# Mutating a nanobody against a MaoC family dehydratase

The target is a MaoC family dehydratase from Erythrobacteraceae.

Target sequence: MTQAIRFDDYAAFDALAARGYAPWGEPVAIEREAVAAFQRVTGAAGDAATIPGLMLQAMLPRLTPGHDWSVTGAKGALNLGSPMIRFDPAVPSGARLQGRSKLSFARPHPKGTLMALDFELREQGCEAPCLTSTIELLYLGEPA

Starting nanobody, numbered sequentially rather than by an antibody scheme: EVQLVESGGGLVQAGGSLRLSCVASGIALSNWFIAWYRQPPGNERDWVATIPFGIKLYADSVKGRFTVSRDNAKNTLYLQMNSLEPEDTATYYCWDESLEIWGQGTLVTVSS

Backbone model:
Amino acid sequence: MTQAIRFDDYAAFDALAARGYAPWGEPVAIEREAVAAFQRVTGAAGDAATIPGLMLQAMLPRLTPGHDWSVTGAKGALNLGSPMIRFDPAVPSGARLQGRSKLSFARPHPKGTLMALDFELREQGCEAPCLTSTIELLYLGEPA
Amino acid sequence: EVQLVESGGGLVQAGGSLRLSCVASGIALSNWFIAWYRQPPGNERDWVATIPFGIKLYADSVKGRFTVSRDNAKNTLYLQMNSLEPEDTATYYCWDESLEIWGQGTLVTVSS
């Protein structure tokens, strides 16, 4: 059963953050054709032999499984961007990638709740991640 | 060019279920920050549900009855609506926050 958490229930979010990373997701291949499409959209030159790090960042929603908890009571959510993105080593096109995420923190914000999520991607069969990133969300709402 | 197309609306009896779909074209590389809104007749659009980065978020009025999900392979956002009530009658829209675009909407009518 999915656990439903009010956006301003900071004790519940602290407990979720303490759980750390969820399990790695199922592997997803990023084919050379997708890389070439990304290069065309961004105007990059190249032979699409490796997956650009910013493409990995953009594809996090497709590469990372969801969570077994949900948020309630908010009027919506805004993507505030990413304060940190690192990608190393380079990953060849066609590689199979697995993602996972964890709640880093959630805390009060004047317009609601600021939440930070940490993400990792790895190439299937590798222990070390090829991408680490943090994304910040703002849940809009008035505390109860 | 990016388009959002909703489908799955219709007439249903109270207590019934419907599954809405929102198919996105041309945004396979986006963050999939797409939300469901609804506009009851004669009223403003109200937010219903979203799933930013895999974390489902619901308005209180639909919590426990509606489930949002996505199928990345099909570029599709779903809204499973169970235990429908007459108050759920509205045109349902998907909205992409990153691109600030709306779909055309799909009408849901819940009869008593």
């Amino acid at each position: 059963m999915t656990q439903a958490i009010r956006f301003d229930d900071y004790a519940a979010f602290d407990a979720l953050a303490a759980r750390g990373y969820a399990p790695w997701g199922e592997p997803v291949a990023i084919e050379r054709e997708a890389v070439a499409a990304f290069q065309r959209v961004t105007g990059a030159a190249g032979d699409a032999a490796t997956i650009p790090g910013l493409m990995l960042q953009a594809m996090l929603p497709r590469l990372t499984p969801g969570h077994d908890w949900s948020v309630t009571g908010a009027k919506g959510a805004l993507n505030l961007g990413s304060p940190m993105i690192r990608f190393d080593p380079a990953v060849p096109s066609g590689a199979r990638l697995q993602g996972r995420s964890k709640l880093s923190f959630a805390r009060p914000h004047p317009k609601g709740t600021l939440m930070a999520l940490d993400f990792e991607l790895r190439e299937q069969g590798c222990e070390a991640p090829c991408l680490t990133s943090t994304i910040e969300l703002l849940y809009l709402g008035e505390p109860a | 060019e990016v388009q959002l197309v909703e489908s799955g609306g219709g007439l249903v009896q109270a207590g019934g279920s419907l599954r809405l779909s929102c198919v996105a074209s041309g945004i396979a590389l986006s963050n999939w920050f797409i939300a469901w809104y609804r506009q009851p007749p004669g009223n403003e659009r109200d937010w219903v549900a979203t799933i930013p980065f895999g974390i489902k978020l619901y308005a209180d009025s639909v919590k426990g009855r509606f489930t949002v999900s996505r199928d990345n392979a099909k570029n599709t956002l779903y809204l499973q609506m169970n235990s429908l009530e007459p108050e759920d009658t509205a045109t349902y829209y998907c909205w992409d926050e990153s691109l600030e675009i709306w779909g055309q909407g799909t009408l849901v009518t819940v009869s008593s």

Every structure and outcome here is a computed prediction, and none has been checked by experiment.

## 1. Position 54

The first mutant changes the binder's G to A at position 54 in CDR2, where the glycine forms a backbone hydrogen bond with target H67. Is it predicted to bind more or less tightly than the baseline, our starting design?

Less tightly, so G54 stays. The mutant cannot be placed reliably on the target. Glycine may allow a backbone shape or close approach that a methyl group hinders.

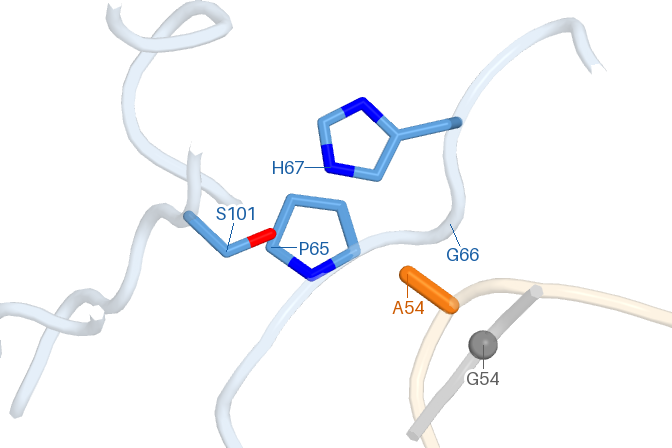
G to A at position 54 near target G66 and H67, with the old side chain gray, the new one orange and target residues blue. Each close-up shows one of several predicted models, with close polar atoms joined by dashes; the discussion ignores those that don't recur across predictions.

## 2. Positions 28 and 32

In CDR1, take A to P at position 28 and W to F at position 32. A28 grazes target R62, and W32 rests on target P61. Is this bad news for binding?

Yes, predicted binding suffers, and both mutations are dropped. No dependable complex emerges. Proline may constrain the loop, or the smaller ring may cover P61 less well.

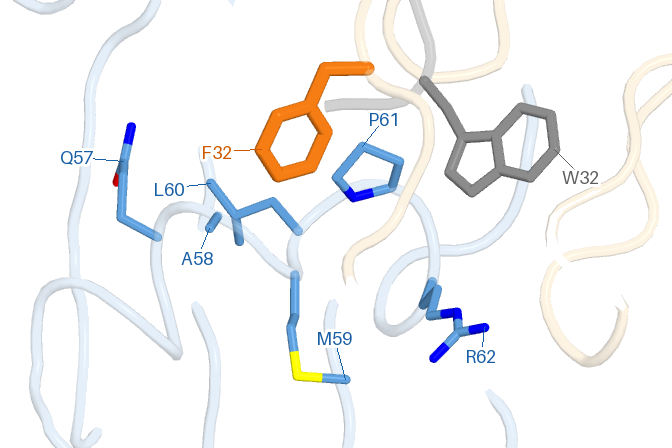
W to F at position 32, with target M59, L60, P61 and R62.

## 3. Position 53

Next comes F to D at position 53 in CDR2. The phenylalanine lies against target P61, N79, F119, I135 and L137. How does this mutant stack up against the baseline?

Far behind in predicted binding, with no clear binding arrangement, so F53 stays. Aspartate probably fails because it replaces a large ring with a charge in mostly hydrophobic surroundings.

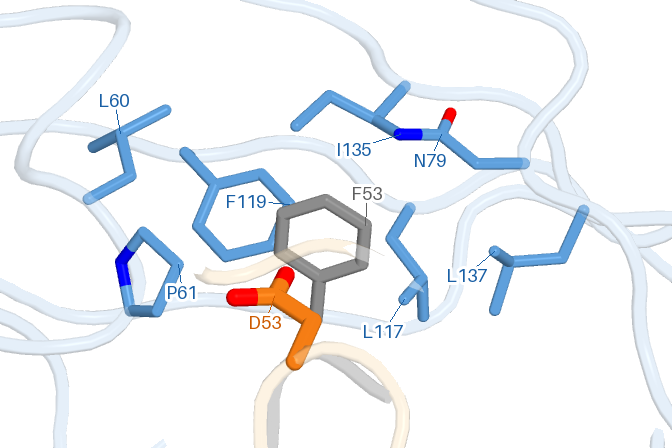
F to D at position 53, overlaid on the earlier design's pose, with target P61, F119, I135 and L137.

## 4. Position 55

This mutant has I to T at position 55 in CDR2, where isoleucine packs against target H67, W69 and L117. Would you expect tighter or weaker binding?

The prediction is much weaker, with an uncertain placement, and I55 is kept. Threonine is also branched, but it is shorter and carries a hydroxyl, which likely suits this oily patch poorly.

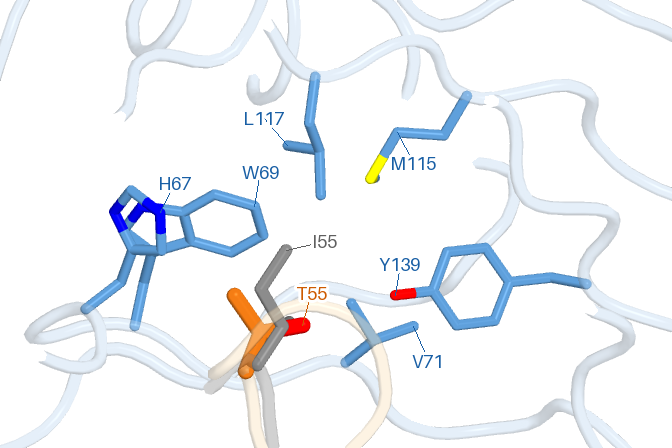
I to T at position 55, overlaid on the earlier design's pose, with target H67, W69 and L117.

## 5. Positions 55 and 97

Now pair I to S at position 55 with E to R at position 97 in CDR3. I55 contacts target H67, W69 and L117, while E97 only brushes target L78. Does the pair hurt?

Yes, predicted binding falls sharply, and neither is kept. The model finds no convincing fit. Serine plausibly repeats threonine's problem, leaving the effect of the charge reversal unknown.

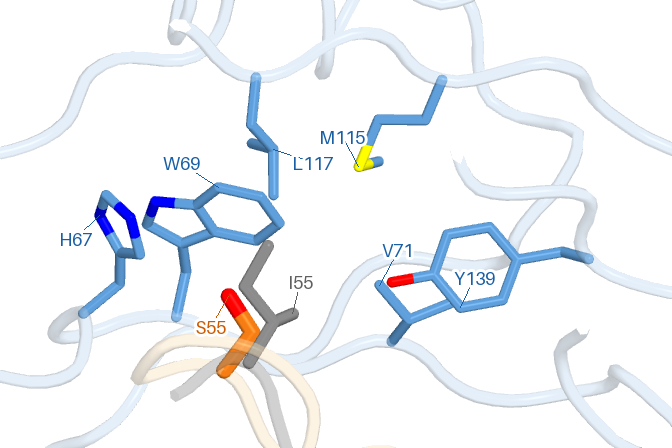
I to S at position 55, overlaid on the earlier design's pose, with target H67, W69 and L117.

## 6. Positions 33 and 97

Consider F to L at position 33 in CDR1 with E to Q at position 97. F33 covers target A77, L78, N79 and L137, and E97 skims L78. Where does this mutant stand against the baseline?

Far ahead in predicted binding, and it becomes the baseline. L33 keeps target A77, L78 and N79 but leaves L137. Q97 packs on L78 and N79 and hydrogen bonds to the N79 backbone, while binder W95 also reaches L78. Some contacts go: binder F53 with N79, L57 with G76, and G54's hydrogen bond with H67.

A neutral amide may settle against this strand more easily than a carboxylate, and leucine may make room, but neither mutation can be credited alone.

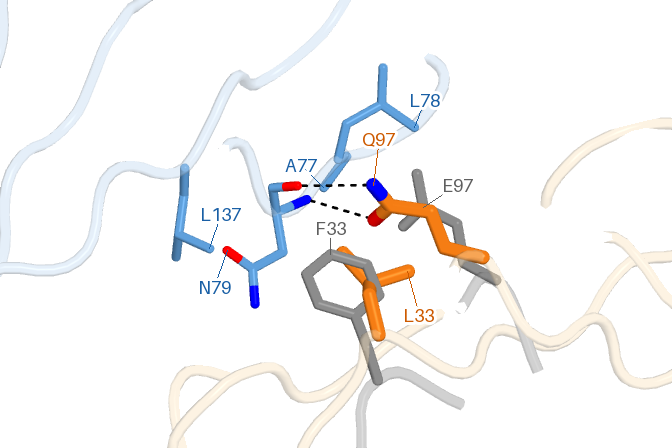
F to L at position 33 and E to Q at position 97, with target A77, L78, N79 and L137.

## 7. Positions 50 and 55

Within CDR2, combine T to F at position 50 with I to V at position 55. T50 makes glancing contact with target A77, and I55 sits on target H67, W69 and L117. Is the modelled grip stronger or weaker?

Much weaker, so the baseline holds. The mutant has no trustworthy position on the target. The new ring may crowd A77, or valine may be too short; this pair cannot tell us which.

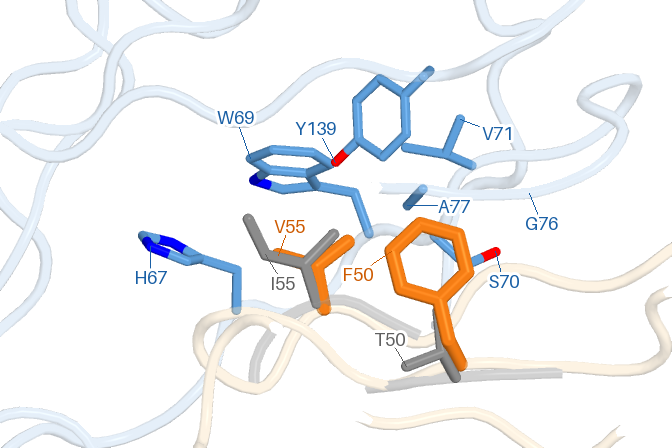
T to F at position 50 and I to V at position 55, overlaid on the earlier design's pose, with target H67, W69 and A77.

## 8. Positions 30 and 58

Try S to G at position 30 in CDR1 and Y to F at position 58 in CDR2. S30 has no lasting target contact, while Y58 shares a backbone hydrogen bond with target V71. Is this bad news for binding?

No, predicted binding rises, and both mutations join the baseline. G30 likewise makes no stable contact. F58 packs on target S70, keeps the V71 bond and adds a backbone bond to G73. Losing the hydroxyl may help this segment settle, though an indirect effect of glycine remains possible.

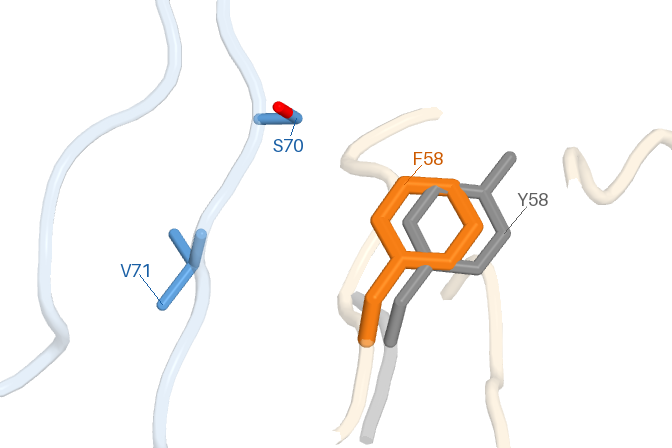
Y to F at position 58, with target S70 and V71.

## 9. Position 57

Here the mutation is L to V at position 57 in CDR2, where leucine touches target V71 and Y139. How does it compare with the baseline?

It comes out ahead in predicted binding and is carried forward. V57 keeps the same partners, and binder F58 gains a backbone hydrogen bond with target A74. Valine is compact and favors strand geometry, so it may help the backbones align.

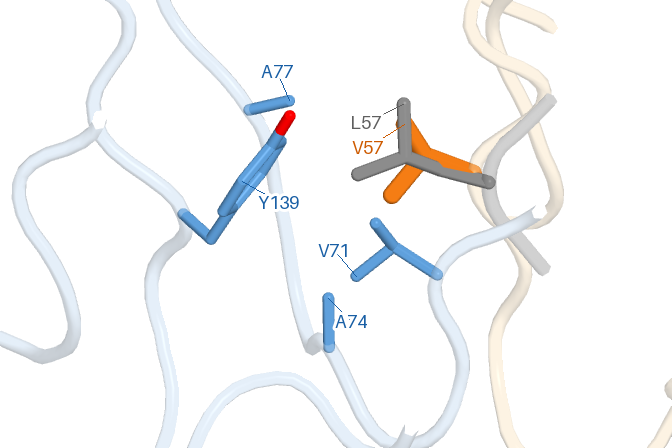
L to V at position 57, with target V71, A74 and Y139.

## 10. Position 55

Now take I to V at position 55 by itself. I55 still meets target H67, W69 and L117. Is this mutant expected to bind more or less tightly?

About equally, so the baseline keeps I55. Valine retains H67 and W69 but loses L117, while the binder's F53 backbone gains a hydrogen bond to H67. A slightly shorter hydrophobic side chain seems tolerable. That points to F50 as the problem in mutant 7, although the baseline has since changed.

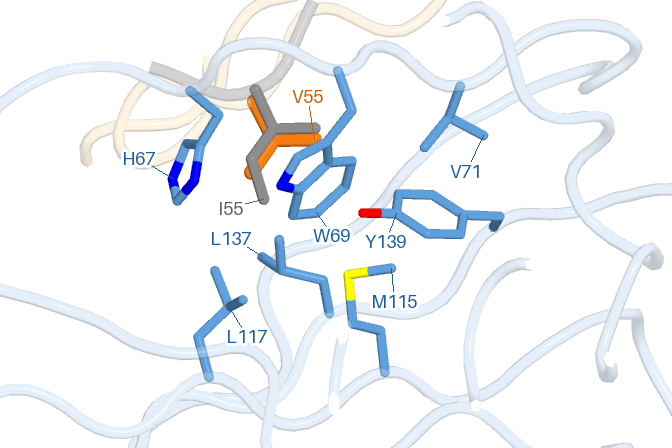
I to V at position 55, with target H67, W69 and L117.

## 11. Position 52

This mutant carries P to F at position 52 in CDR2, where proline leans on target L137. Does binding suffer?

Yes, heavily in the prediction, and P52 stays. F52 reaches target N79, L117, I135 and L137, and binder T50 and F53 pick up target A77 and L60, respectively. However, F53 loses L137, W95 loses L78, and F58 loses its bond to A74. The ring probably displaces its neighbors, and the loop may miss proline's rigidity. New contacts need not mean a better fit.

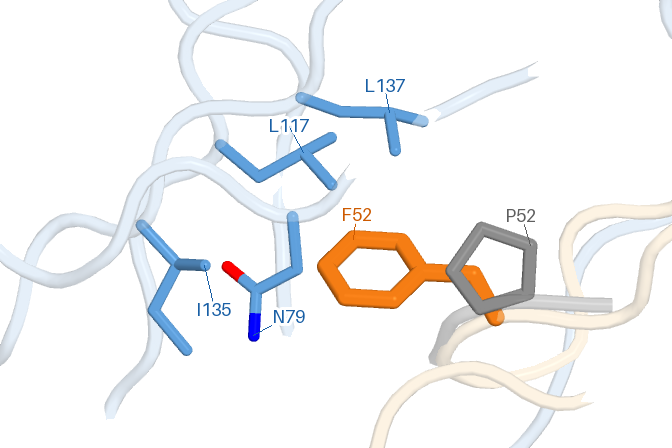
P to F at position 52, with target N79, L117, I135 and L137.

## 12. Position 55

Take I to K at position 55, replacing the side chain that packs with target H67, W69 and L117. How does lysine measure up?

Far behind in predicted binding, and it is discarded. The complex is too uncertain to read contacts from. Lysine has a long hydrocarbon stem, but burying its charged tip here is probably costly.

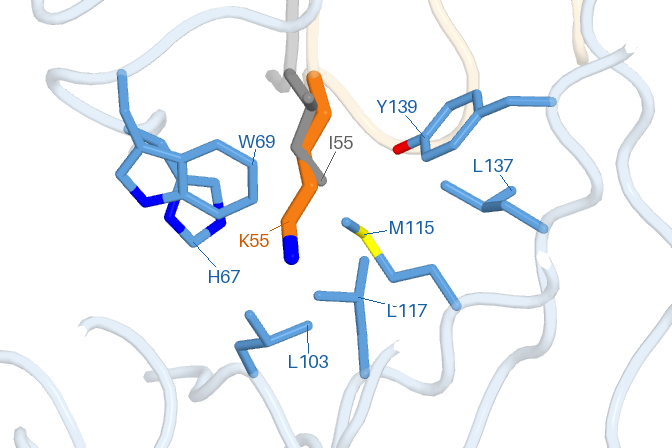
I to K at position 55, overlaid on the earlier design's pose, with target H67, W69 and L117.

## 13. Position 58

Next is F to K at position 58. F58 lies on target S70 and forms backbone hydrogen bonds with target V71, G73 and A74. Should we expect a tighter or looser complex?

The prediction is looser, so F58 remains. K58 keeps the bonds to V71 and G73 but loses the A74 bond and the S70 packing. The phenyl ring may steady the backbone pairing better than flexible lysine.

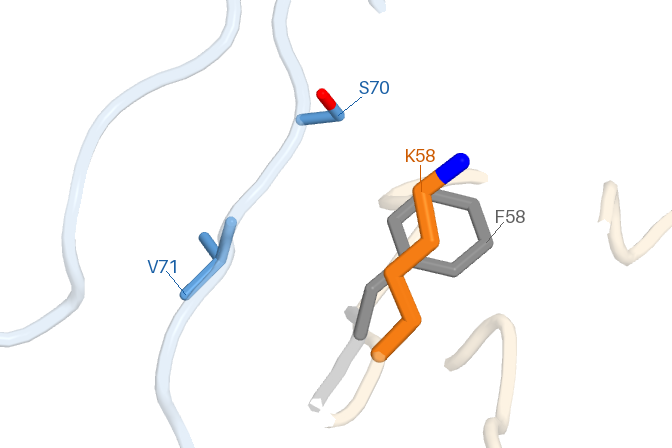
F to K at position 58, with target S70 and V71.

## 14. Positions 57 and 97

Combine V to W at position 57 with Q to D at position 97. V57 contacts target V71 and Y139; Q97 contacts target L78 and N79, hydrogen bonding to the N79 backbone. Is that trouble for binding?

Yes, the predicted loss is large, and both are rejected. No reliable arrangement is found. Tryptophan may overfill a space that suits valine, while aspartate is shorter than glutamine and restores a negative charge. Either could be responsible.

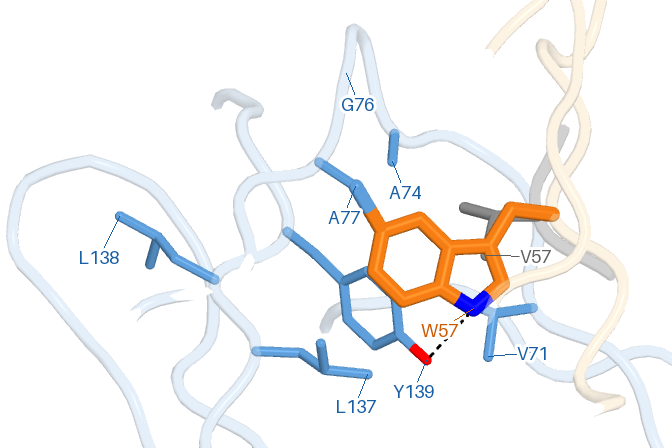
V to W at position 57, overlaid on the earlier design's pose, with target V71, A74 and Y139.

## 15. Position 55

Consider I to A at position 55, where the baseline touches target H67, W69 and L117. Where does this mutant land?

Far behind in predicted binding, so I55 stays. A55 touches only W69. Binder P52 gains target A77 and Y139, F53 trades L137 for L60, and F58 loses its backbone bonds to V71 and G73. Alanine probably leaves a gap that shifts the loop, suggesting that size matters here as well as hydrophobicity.

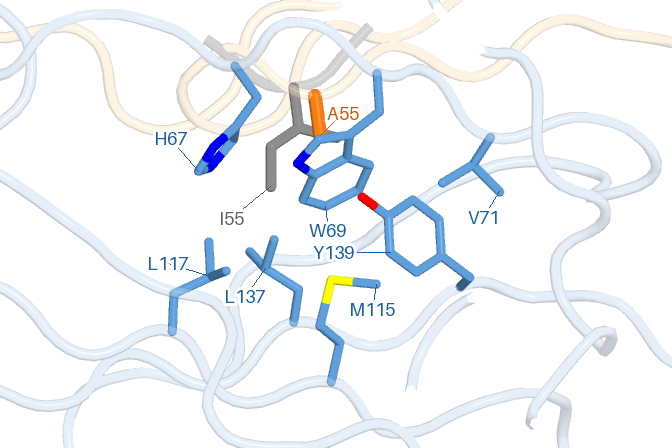
I to A at position 55, with target H67, W69 and L117.

## 16. Positions 33 and 56

This mutant pairs L to Y at position 33 with K to L at position 56 in CDR2. L33 rests on target A77, L78 and N79, and K56 makes a backbone hydrogen bond with target V71. Is predicted binding stronger or weaker?

Much weaker, and the baseline is unchanged. Y33 packs on and hydrogen bonds to N79 but loses A77 and L78. L56 keeps the V71 bond and adds packing on S70. The binder's F53 backbone gains a bond to H67, while F58 and N72 lose theirs to target A74 and P61, respectively. Tyrosine may fit this strand poorly, but L56 could share the blame.

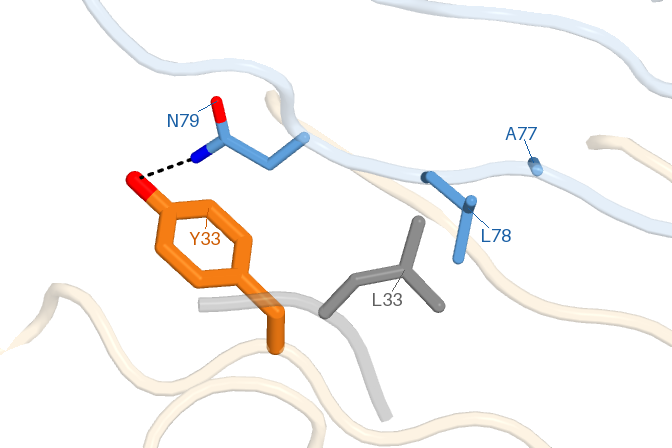
L to Y at position 33, with target A77, L78 and N79.

## 17. Positions 33 and 97

Take L to V at position 33 and Q to W at position 97. Both original residues pack on target L78 and N79; L33 also touches A77, and Q97 bonds to the N79 backbone. Is this bad news for binding?

Yes, predicted binding drops steeply, and neither is kept. The mutant's placement is unresolved. Valine may fall short of the strand, or tryptophan may be too bulky to stand in for glutamine.

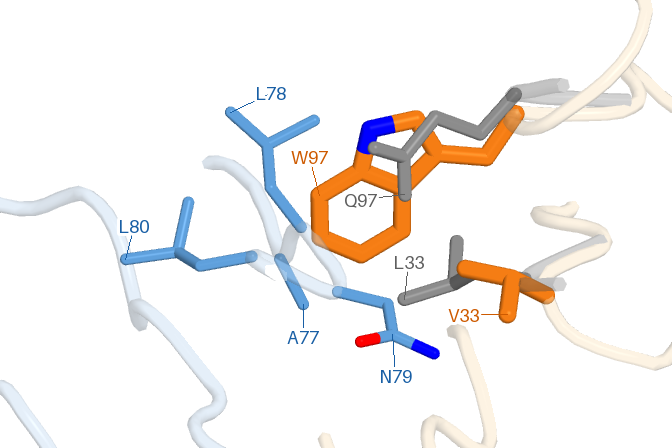
L to V at position 33 and Q to W at position 97, overlaid on the earlier design's pose, with target A77, L78 and N79.

## What this target wants

The best design is mutant 9, which carries G30, L33, V57, F58 and Q97. It is predicted to bind far better than the start, with a confidently modelled interface.

Final sequence: EVQLVESGGGLVQAGGSLRLSCVASGIALGNWLIAWYRQPPGNERDWVATIPFGIKVFADSVKGRFTVSRDNAKNTLYLQMNSLEPEDTATYYCWDQSLEIWGQGTLVTVSS

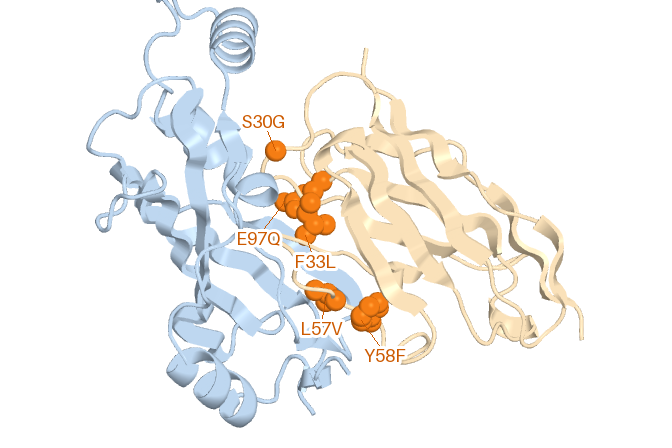
The whole final complex, with the target pale blue, the binder pale orange and side chains that differ from the start as orange spheres.

The predictions favor a hydrophobic CDR2 fitted closely to the target. Binder F53 supplies a large ring against target P61, F119, I135 and L137, flanked by P52 and G54, whose backbone bond to H67 is present again in the final model. Position 55 needs a branched, nonpolar side chain against target H67 and W69, with isoleucine and valine about equal.

Binder positions 56 to 58 pair their backbone with the target stretch from V71 to A74, best supported by compact V57 and aromatic F58. On the target strand from A77 to N79, the favored combination is medium-sized L33 with neutral, hydrogen-bonding Q97, joined by W95. Framework residues W47, D60, K63 and N72 also make contact, including a salt bridge from D60 to target R6, but no mutant tests them.

The predictions argue against alanine at 54, a negative charge at 53, lysine at 58, a bulky ring at 52, and polar, charged or very small residues at 55. Large rings at 50, 57 and 97, and tyrosine or valine at 33, also look risky, though that evidence comes only from double mutants.